# Reading a nanobody interface on an acyl-CoA thioesterase

A negatively charged aspartate sits just ahead of a proline and a leucine in a loop of the target, an acyl-CoA thioesterase. The binder facing this loop is a nanobody. All structures and binding effects here are model predictions, and none is an experimental finding.

Target sequence: MNLWFRMIRVIIRALLGRKLDPLGLSVVHFRVWPHDLDVNMHMNNGRYLTLMDLGRLDLMIRTGMGRLLLRERWMPIAASAMIRFRKPLLPFQRFRLETRVLCWDEKWFFLEQKLVQGDRTVSVALLKGCMRVSGGHVPPSDIFEKVTGRAHPAPEMPETVQRWVEAEDAVKEQV

Starting nanobody: EVQLVESGGGLVQAGGSLRLSCVASGIITSKTVLAWYRQPPGNERDWVATIIRDATYYADSVKGRFTVSRDNAKNTLYLQMNSLEPEDTATYYCWDYNRNIWGQGTLVTVSS

Backbone model:
């Protein structure tokens, strides 16, 4: 199925859907179609990342961040991602994509995205992103304050994110 | 390992009040993000309220009627529900955002 149709469906459903709190859980439902498959009859690995973009889109719209970004001309940037594939998705299987903001610091958002069937996690990803503006970035604390109308404290950074940041810092030092 | 147990649900008449409790088996702190969600019969879970530190956030449908609070010494999250309407009928779930764990839910039925 063409990604444009999936994107349009996600946007419309998000605009008509109930609002989420900024730390809430976005859930988007999908089905594996034949055009999602690679030659091994499993969902293509690149398709996972493409669908994850749609999960973040739903989250942004339903939390009110999407309107803010458009109004302020801020550009969301995905700087780094880590994904673990645990189980293949097979033809015609239904699954859901869960997306949530884990935490943030002075510059970076950290998100978790999971593909789930029933009680089973099929894949999990961590994503590091920021909001760019001319000449810099927008602090996440300012974004959450504008969305909620008052200061919003950051959640405690999970150990998994702390370890991931340390690994990224080590790679940067190798350059 | 950490479990959340909701209680305080039941049958109540429209206009009435209930107080839900959610007890965590592990330590919660001011930095723990806790939330209430509800699942009406035949529907998906809807966000109700969130608390982190001293900040509270509410869905539009419950704002002014529901109050979320916590007692960290007792590892307990509360939801005070006032002016209940039949549309508030749902199974109410407690969510520990940091650990990504859910309680088993407590049923609230509001009769007209």
């Amino acid at each position: 199925m063409n990604l444009w149709f999936r994107m349009i469906r996600v946007i419309i459903r998000a605009l008509l859907g109930r609002k989420l709190d900024p730390l809430g859980l976005s859930v988007v439902h999908f089905r594996v179609w034949p055009h999602d498959l690679d030659v091994n009859m499993h969902m293509n690995n690149g398709r996972y990342l493409t669908l994850m973009d749609l999960g973040r889109l739903d989250l942004m719209i339903r939390t009110g961040m999407g309107r803010l970004l458009l109004r302020e001309r801020w550009m969301p940037i995905a700087a780094s991602a880590m994904i673990r594939f645990r189980k293949p998705l097979l033809p015609f299987q239904r699954f859901r994509l869960e997306t949530r903001v884990l935490c943030w610091d002075e510059k970076w958002f950290f998100l978790e995205q999971k593909l789930v069937q029933g009680d089973r996690t099929v894949s999990v990803a961590l994503l590091k992103g920021c909001m760019r503006v001319s000449g810099g970035h927008v602090p996440p604390s300012d974004i959450f304050e504008k969305v909620t109308g008052r200061a919003h404290p950051a959640p405690e950074m999970p150990e998994t994110v702390q370890r991931w940041v340390e690994a990224e810092d080590a790679v940067k030092e190798q350059v | 390992e950490v479990q959340l147990v909701e209680s305080g649900g039941g049958l109540v008449q429209a206009g009435g009040s209930l107080r839900l409790s959610c007890v965590a088996s592990g330590i919660i702190t001011s930095k723990t993000v806790l939330a209430w969600y509800r699942q009406p019969p035949g529907n998906e879970r809807d966000w109700v309220a969130t608390i982190i530190r001293d900040a509270t956030y509410y869905a539009d449908s419950v704002k002014g009627r529901f109050t979320v609070s916590r007692d960290n010494a007792k590892n307990t999250l509360y939801l005070q529900m006032n002016s209940l309407e039949p549309e508030d009928t749902a199974t109410y779930y407690c969510w520990d955002y940091n650990r990504n764990i859910w309680g088993q839910g407590t049923l609230v039925t509001v009769s007209s």

Numbering is sequential along each chain rather than following an antibody scheme. Every mutation is in the binder, and each trial is compared with the parent sequence, the best design so far.

## Trial 1: R53I

Problem: Is R53I, in CDR2, predicted to hurt binding?

Solution: Yes, predicted binding suffers, and the mutation is dropped. Binder Arg53 rests against Pro153 in a target loop. Isoleucine might seem a suitable partner for proline, but the variant yields no reliable pose, so contacts cannot explain the loss.

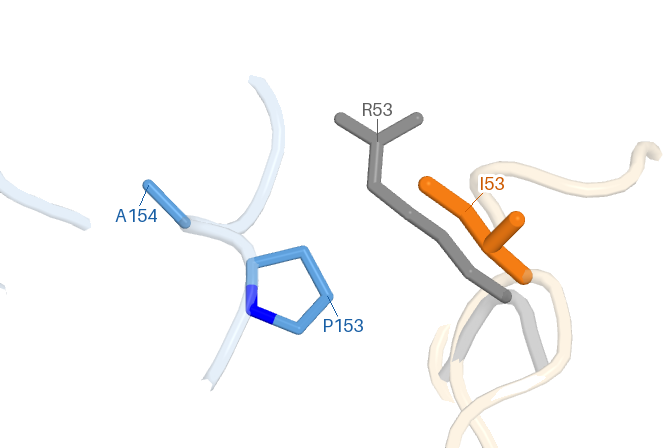
R53I near target Pro153 and Ala154, with the old side chain gray, the new one orange and target residues blue. Here and below, any dashes link polar atoms that lie close in one sampled model; the discussion ignores those that don't recur across predictions.

## Trial 2: T50R

Problem: Should we worry about T50R, also in CDR2?

Solution: No, it should enhance binding, and it joins the parent sequence. Binder Thr50 hydrogen-bonds to target Asp21. Arginine makes this a salt bridge, lies against target Leu23 and hydrogen-bonds to target His152. Its charge and reach let it link two target loops, which probably outweighs binder Val33 losing touch with Leu23.

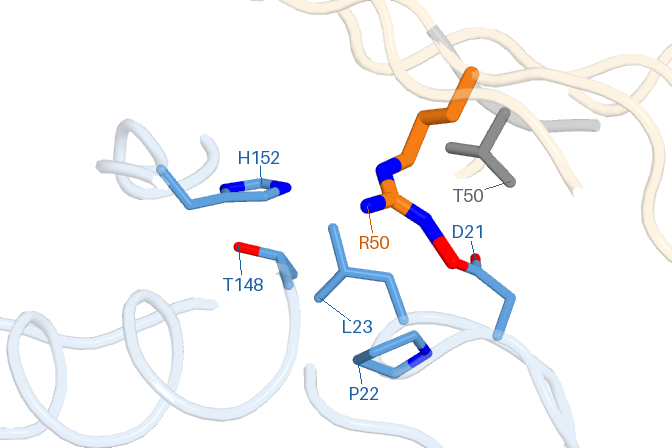
T50R with target Asp21, Leu23 and His152.

## Trial 3: R50N

Problem: Is the R50N variant predicted to bind more strongly?

Solution: No, it is predicted to bind far more weakly, and Arg50 stays. No dependable pose emerges. A short, neutral asparagine cannot form a salt bridge with target Asp21 and presumably struggles to span target Leu23 and His152.

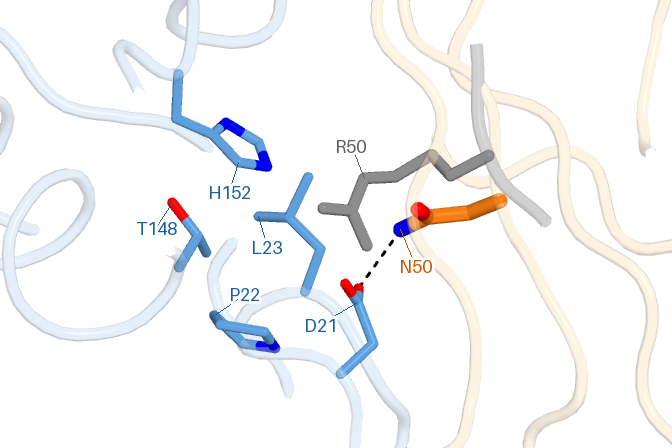
R50N with target Asp21, Leu23 and His152.

## Trial 4: Y97F

Problem: Does Y97F, in CDR3, bind less well than the parent sequence in the model?

Solution: No, it is predicted to bind better and is kept. Removing the hydroxyl costs hydrogen bonds to the backbone of target Val101 and Leu102, along with the packing against Val101. The ring still meets target Leu23, Leu102 and Pro155, and the backbone hydrogen bond to target Arg100 survives. This greasy patch may favor a nonpolar ring because burying a hydroxyl means stripping away its water.

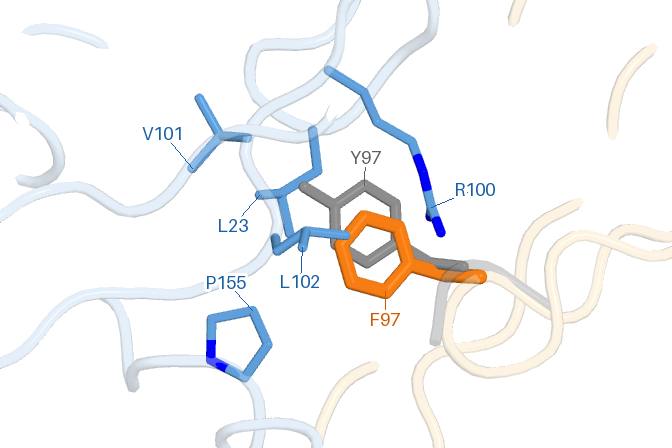
Y97F among target Leu23, Arg100, Val101, Leu102 and Pro155.

## Trial 5: R50H and N100W

Problem: Should R50H, together with N100W in CDR3, bind worse than the parent sequence?

Solution: Yes, predicted binding is worse, and both are dropped. Binder His50 still reaches target Leu23 and His152, but only hydrogen-bonds to Asp21. Binder Trp100 retains asparagine's contact with target Arg100 and adds Leu25. The lost salt bridge is a plausible cause, though neither mutation is tested alone.

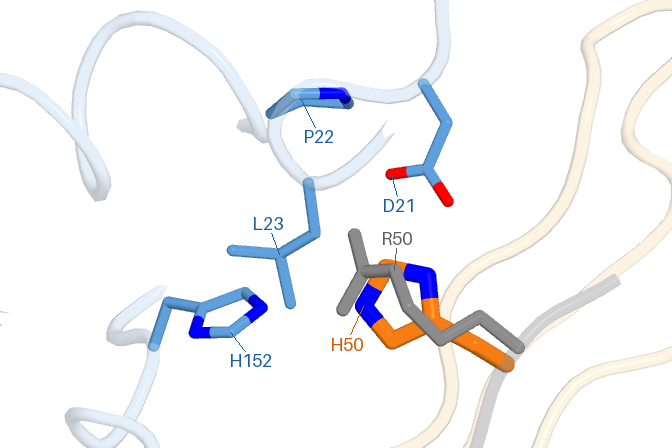
R50H with target Asp21, Leu23 and His152.

## Trial 6: W95D

Problem: Does the model expect W95D, in CDR3, to hurt binding?

Solution: Yes, predicted binding suffers badly, so Trp95 stays. Here the tryptophan lies over target Gly24, and in the starting design it meets target Leu25 and Arg100. The aspartate variant has no trustworthy pose. A small, charged side chain is probably a poor substitute for that broad ring.

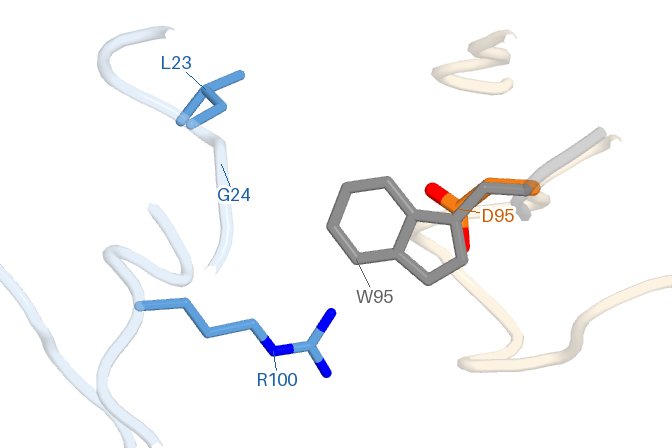
W95D near target Leu23, Gly24 and Arg100.

## Trial 7: A55G and N100D

Problem: Is there reason to worry about pairing A55G, in CDR2, with N100D?

Solution: No, the pair should strengthen binding, and both enter the parent sequence. Binder Ala55 only grazes target Arg150, and glycine makes no lasting contact. Binder Asp100 stays against target Arg100 and gains a salt bridge with Lys114 on a target strand, despite nearby negative charges at target Glu98 and Glu112.

Elsewhere, binder Tyr37 gains a hydrogen bond to the backbone of target Leu25, which binder Trp95 now also touches. The salt bridge is an appealing explanation, but glycine's flexibility could contribute too.

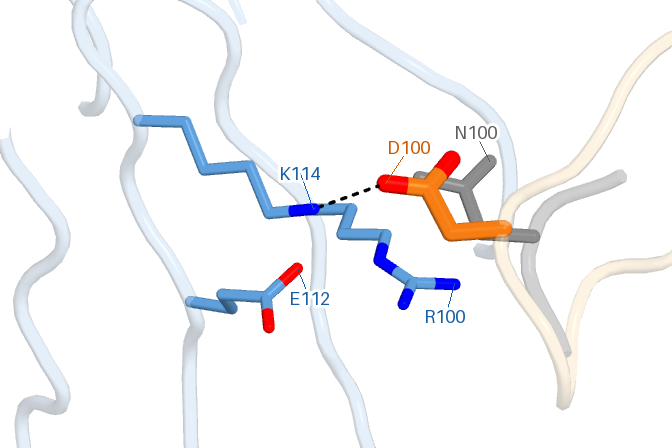
N100D with target Arg100, Glu112 and Lys114.

## Trial 8: I52L and Y57K

Problem: Do the CDR2 mutations I52L and Y57K give stronger predicted binding?

Solution: No, predicted binding is weaker, and neither is kept. Binder Ile52 touches target His152, Pro153 and Pro155, whereas leucine retains only Pro153. Replacing binder Tyr57 with lysine keeps target Thr148 and adds Pro22, but gives up Arg150 and His152. Either mutation could loosen the hold on this loop.

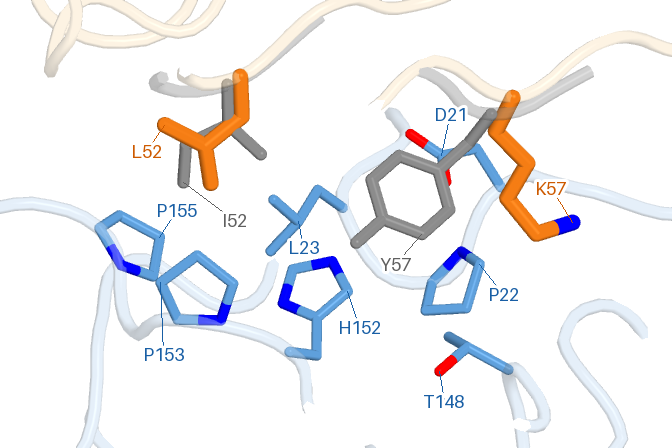
I52L and Y57K with target Pro22, Thr148, His152, Pro153 and Pro155.

## Trial 9: R50N

Problem: In the current parent sequence, does R50N make predicted binding weaker?

Solution: Yes, much weaker, and it is dropped again. This time a pose is available: binder Asn50 touches and hydrogen-bonds to target Asp21, but the salt bridge and the contacts with target Leu23 and His152 are gone. That supports the idea that charge and length matter here.

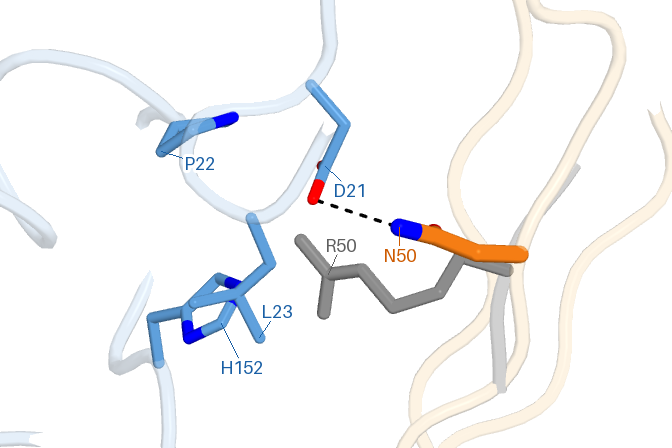
R50N beside target Asp21, Pro22, Leu23 and His152.

## Trial 10: V33I and R50Y

Problem: Should V33I, in CDR1, combined with R50Y bind worse than the parent sequence?

Solution: Yes, it should bind far worse, and both are discarded. Binder Ile33 settles against target Leu23 and Pro155, which valine only brushes. Binder Tyr50 touches target Asp21, Pro22 and Leu23 and keeps the hydrogen bond to His152, but cannot form the salt bridge. Binder Tyr37 and Trp95 also let go of target Leu25. The added bulk seems not to compensate, although blame cannot be assigned to one mutation.

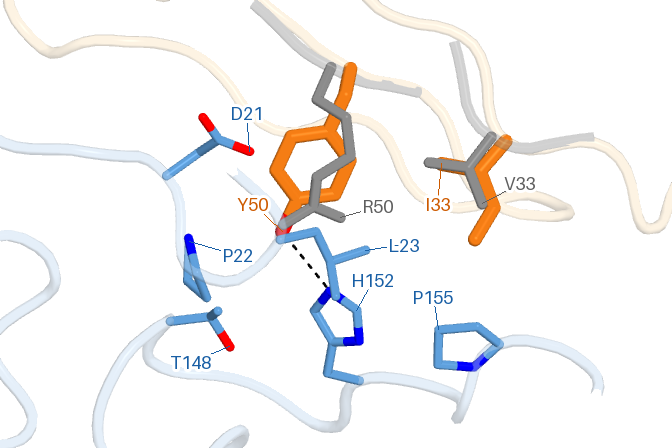
V33I and R50Y with target Asp21, Pro22, Leu23, His152 and Pro155.

## Trial 11: Y57D

Problem: Is Y57D expected to hurt binding?

Solution: No, the prediction is essentially neutral, and the parent sequence is unchanged. The binder trades a ring lying against target Thr148, Arg150 and His152 for a salt bridge with Arg150. Binder Thr56 loses its backbone hydrogen bond to that arginine, and binder Arg50 now sits near its like charge. Gains and losses apparently cancel.

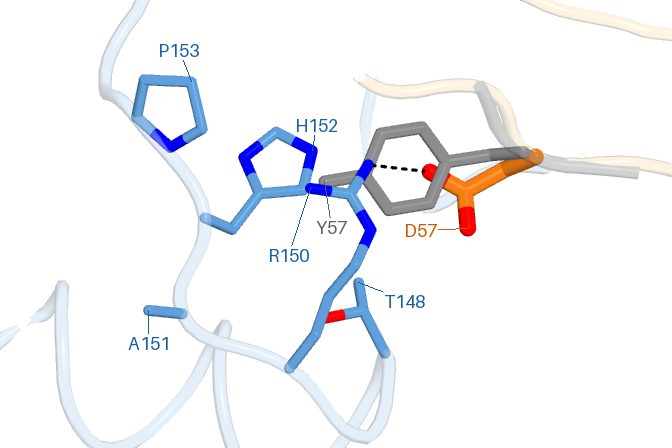
Y57D with target Thr148, Arg150 and His152.

## Trial 12: D100I

Problem: Should D100I worry us?

Solution: Yes, binding is predicted to worsen sharply, so Asp100 stays. Isoleucine still touches target Arg100 and escapes the nearby glutamates, but forfeits the salt bridge with target Lys114. Binder Tyr37 and Trp95 again lose target Leu25, and Trp95 loses target Arg100. The acidic group appears to be worth the repulsion it brings.

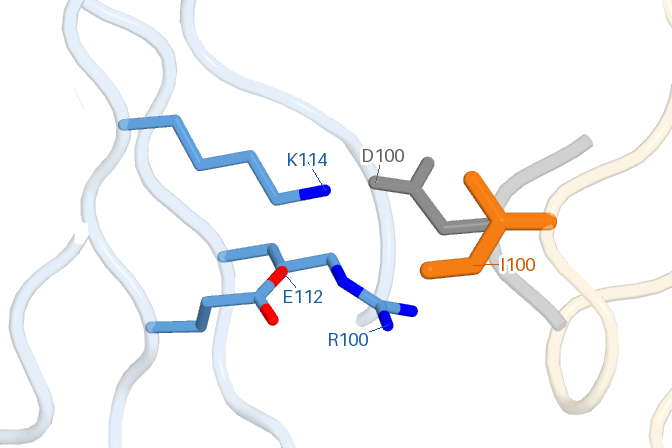
D100I with target Arg100, Glu112 and Lys114.

## Trial 13: I52P

Problem: Is the I52P variant predicted to bind more strongly?

Solution: No, predicted binding is far weaker, and the mutation is dropped. Proline keeps none of isoleucine's steady contacts with target His152, Pro153 and Pro155, and binder Tyr57 loses target Thr148. Its constrained backbone may distort CDR2.

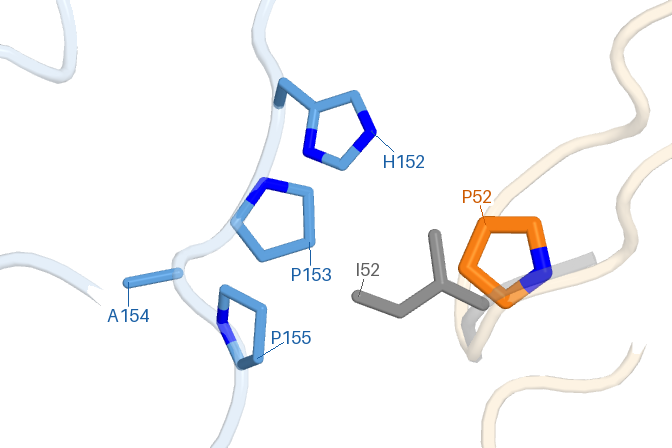
I52P near target His152, Pro153 and Pro155.

## Trial 14: I52H

Problem: Does the model have I52H binding less well than the parent sequence?

Solution: No, it is predicted to bind better and is carried forward. Histidine only skims the target from His152 to Pro155, so its own contacts do not explain the gain. However, binder Asp54 gains a salt bridge with target Arg150 and a contact with Pro153, while binder Tyr57 hydrogen-bonds to Arg150. Histidine may help by letting its neighbors settle into better positions.

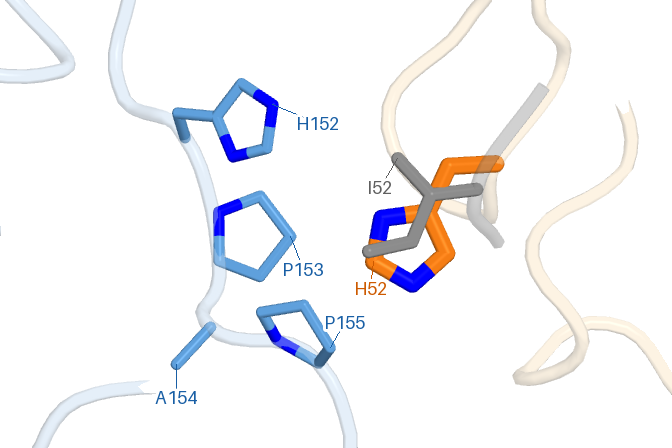
I52H with target His152, Pro153, Ala154 and Pro155.

## Trial 15: T32N and R50T

Problem: Should T32N, in CDR1, together with R50T bind worse than the parent sequence?

Solution: Yes, predicted binding is worse, and neither is kept. Binder position 32 has no stable target contact in either form. Binder Thr50 merely touches target Asp21, giving up the salt bridge, Leu23 and His152. The reversion is the likelier cause, since Trial 2 tests the opposite swap alone.

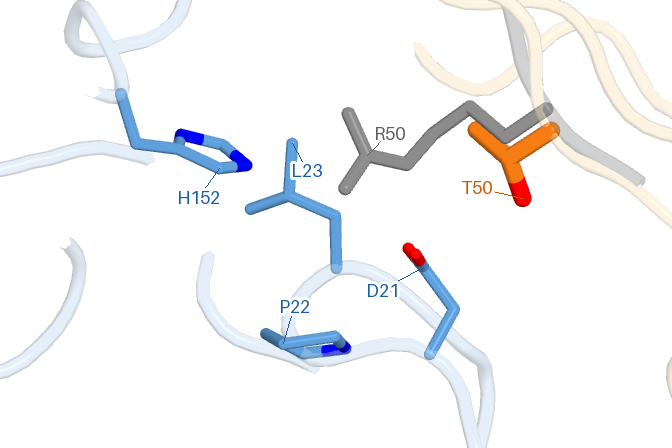
R50T with target Asp21, Leu23 and His152.

## What the target wants

The best design comes from Trial 14 and carries T50R, I52H, A55G, Y97F and N100D. Its predicted binding is far better than the starting nanobody's, and its interface is modelled with confidence.

Final nanobody: EVQLVESGGGLVQAGGSLRLSCVASGIITSKTVLAWYRQPPGNERDWVARIHRDGTYYADSVKGRFTVSRDNAKNTLYLQMNSLEPEDTATYYCWDFNRDIWGQGTLVTVSS

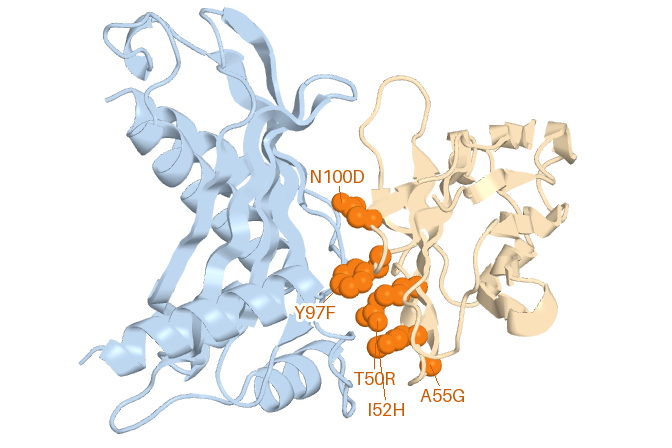
The whole final complex, with the target pale blue, the binder pale orange and side chains that differ from the start as orange spheres.

The predictions favor a long, positive side chain at binder position 50, where arginine pairs with target Asp21 and reaches Leu23 and His152. In CDR3, they favor tryptophan at 95 over target Gly24 and Leu25, phenylalanine at 97 against target Leu23, Leu102 and Pro155, and aspartate at 100 beside target Arg100 and Lys114.

In CDR2, histidine does best of the residues tried at 52, with binder Asp54 and Tyr57 engaging target Arg150. Position 57 also tolerates aspartate. Framework contacts, including binder Asp46 with target Arg18, extend the interface but remain untested.

The predictions argue against replacing binder Arg50, putting proline at 52 or aspartate at 95, and swapping the charge at 53 or 100 for isoleucine.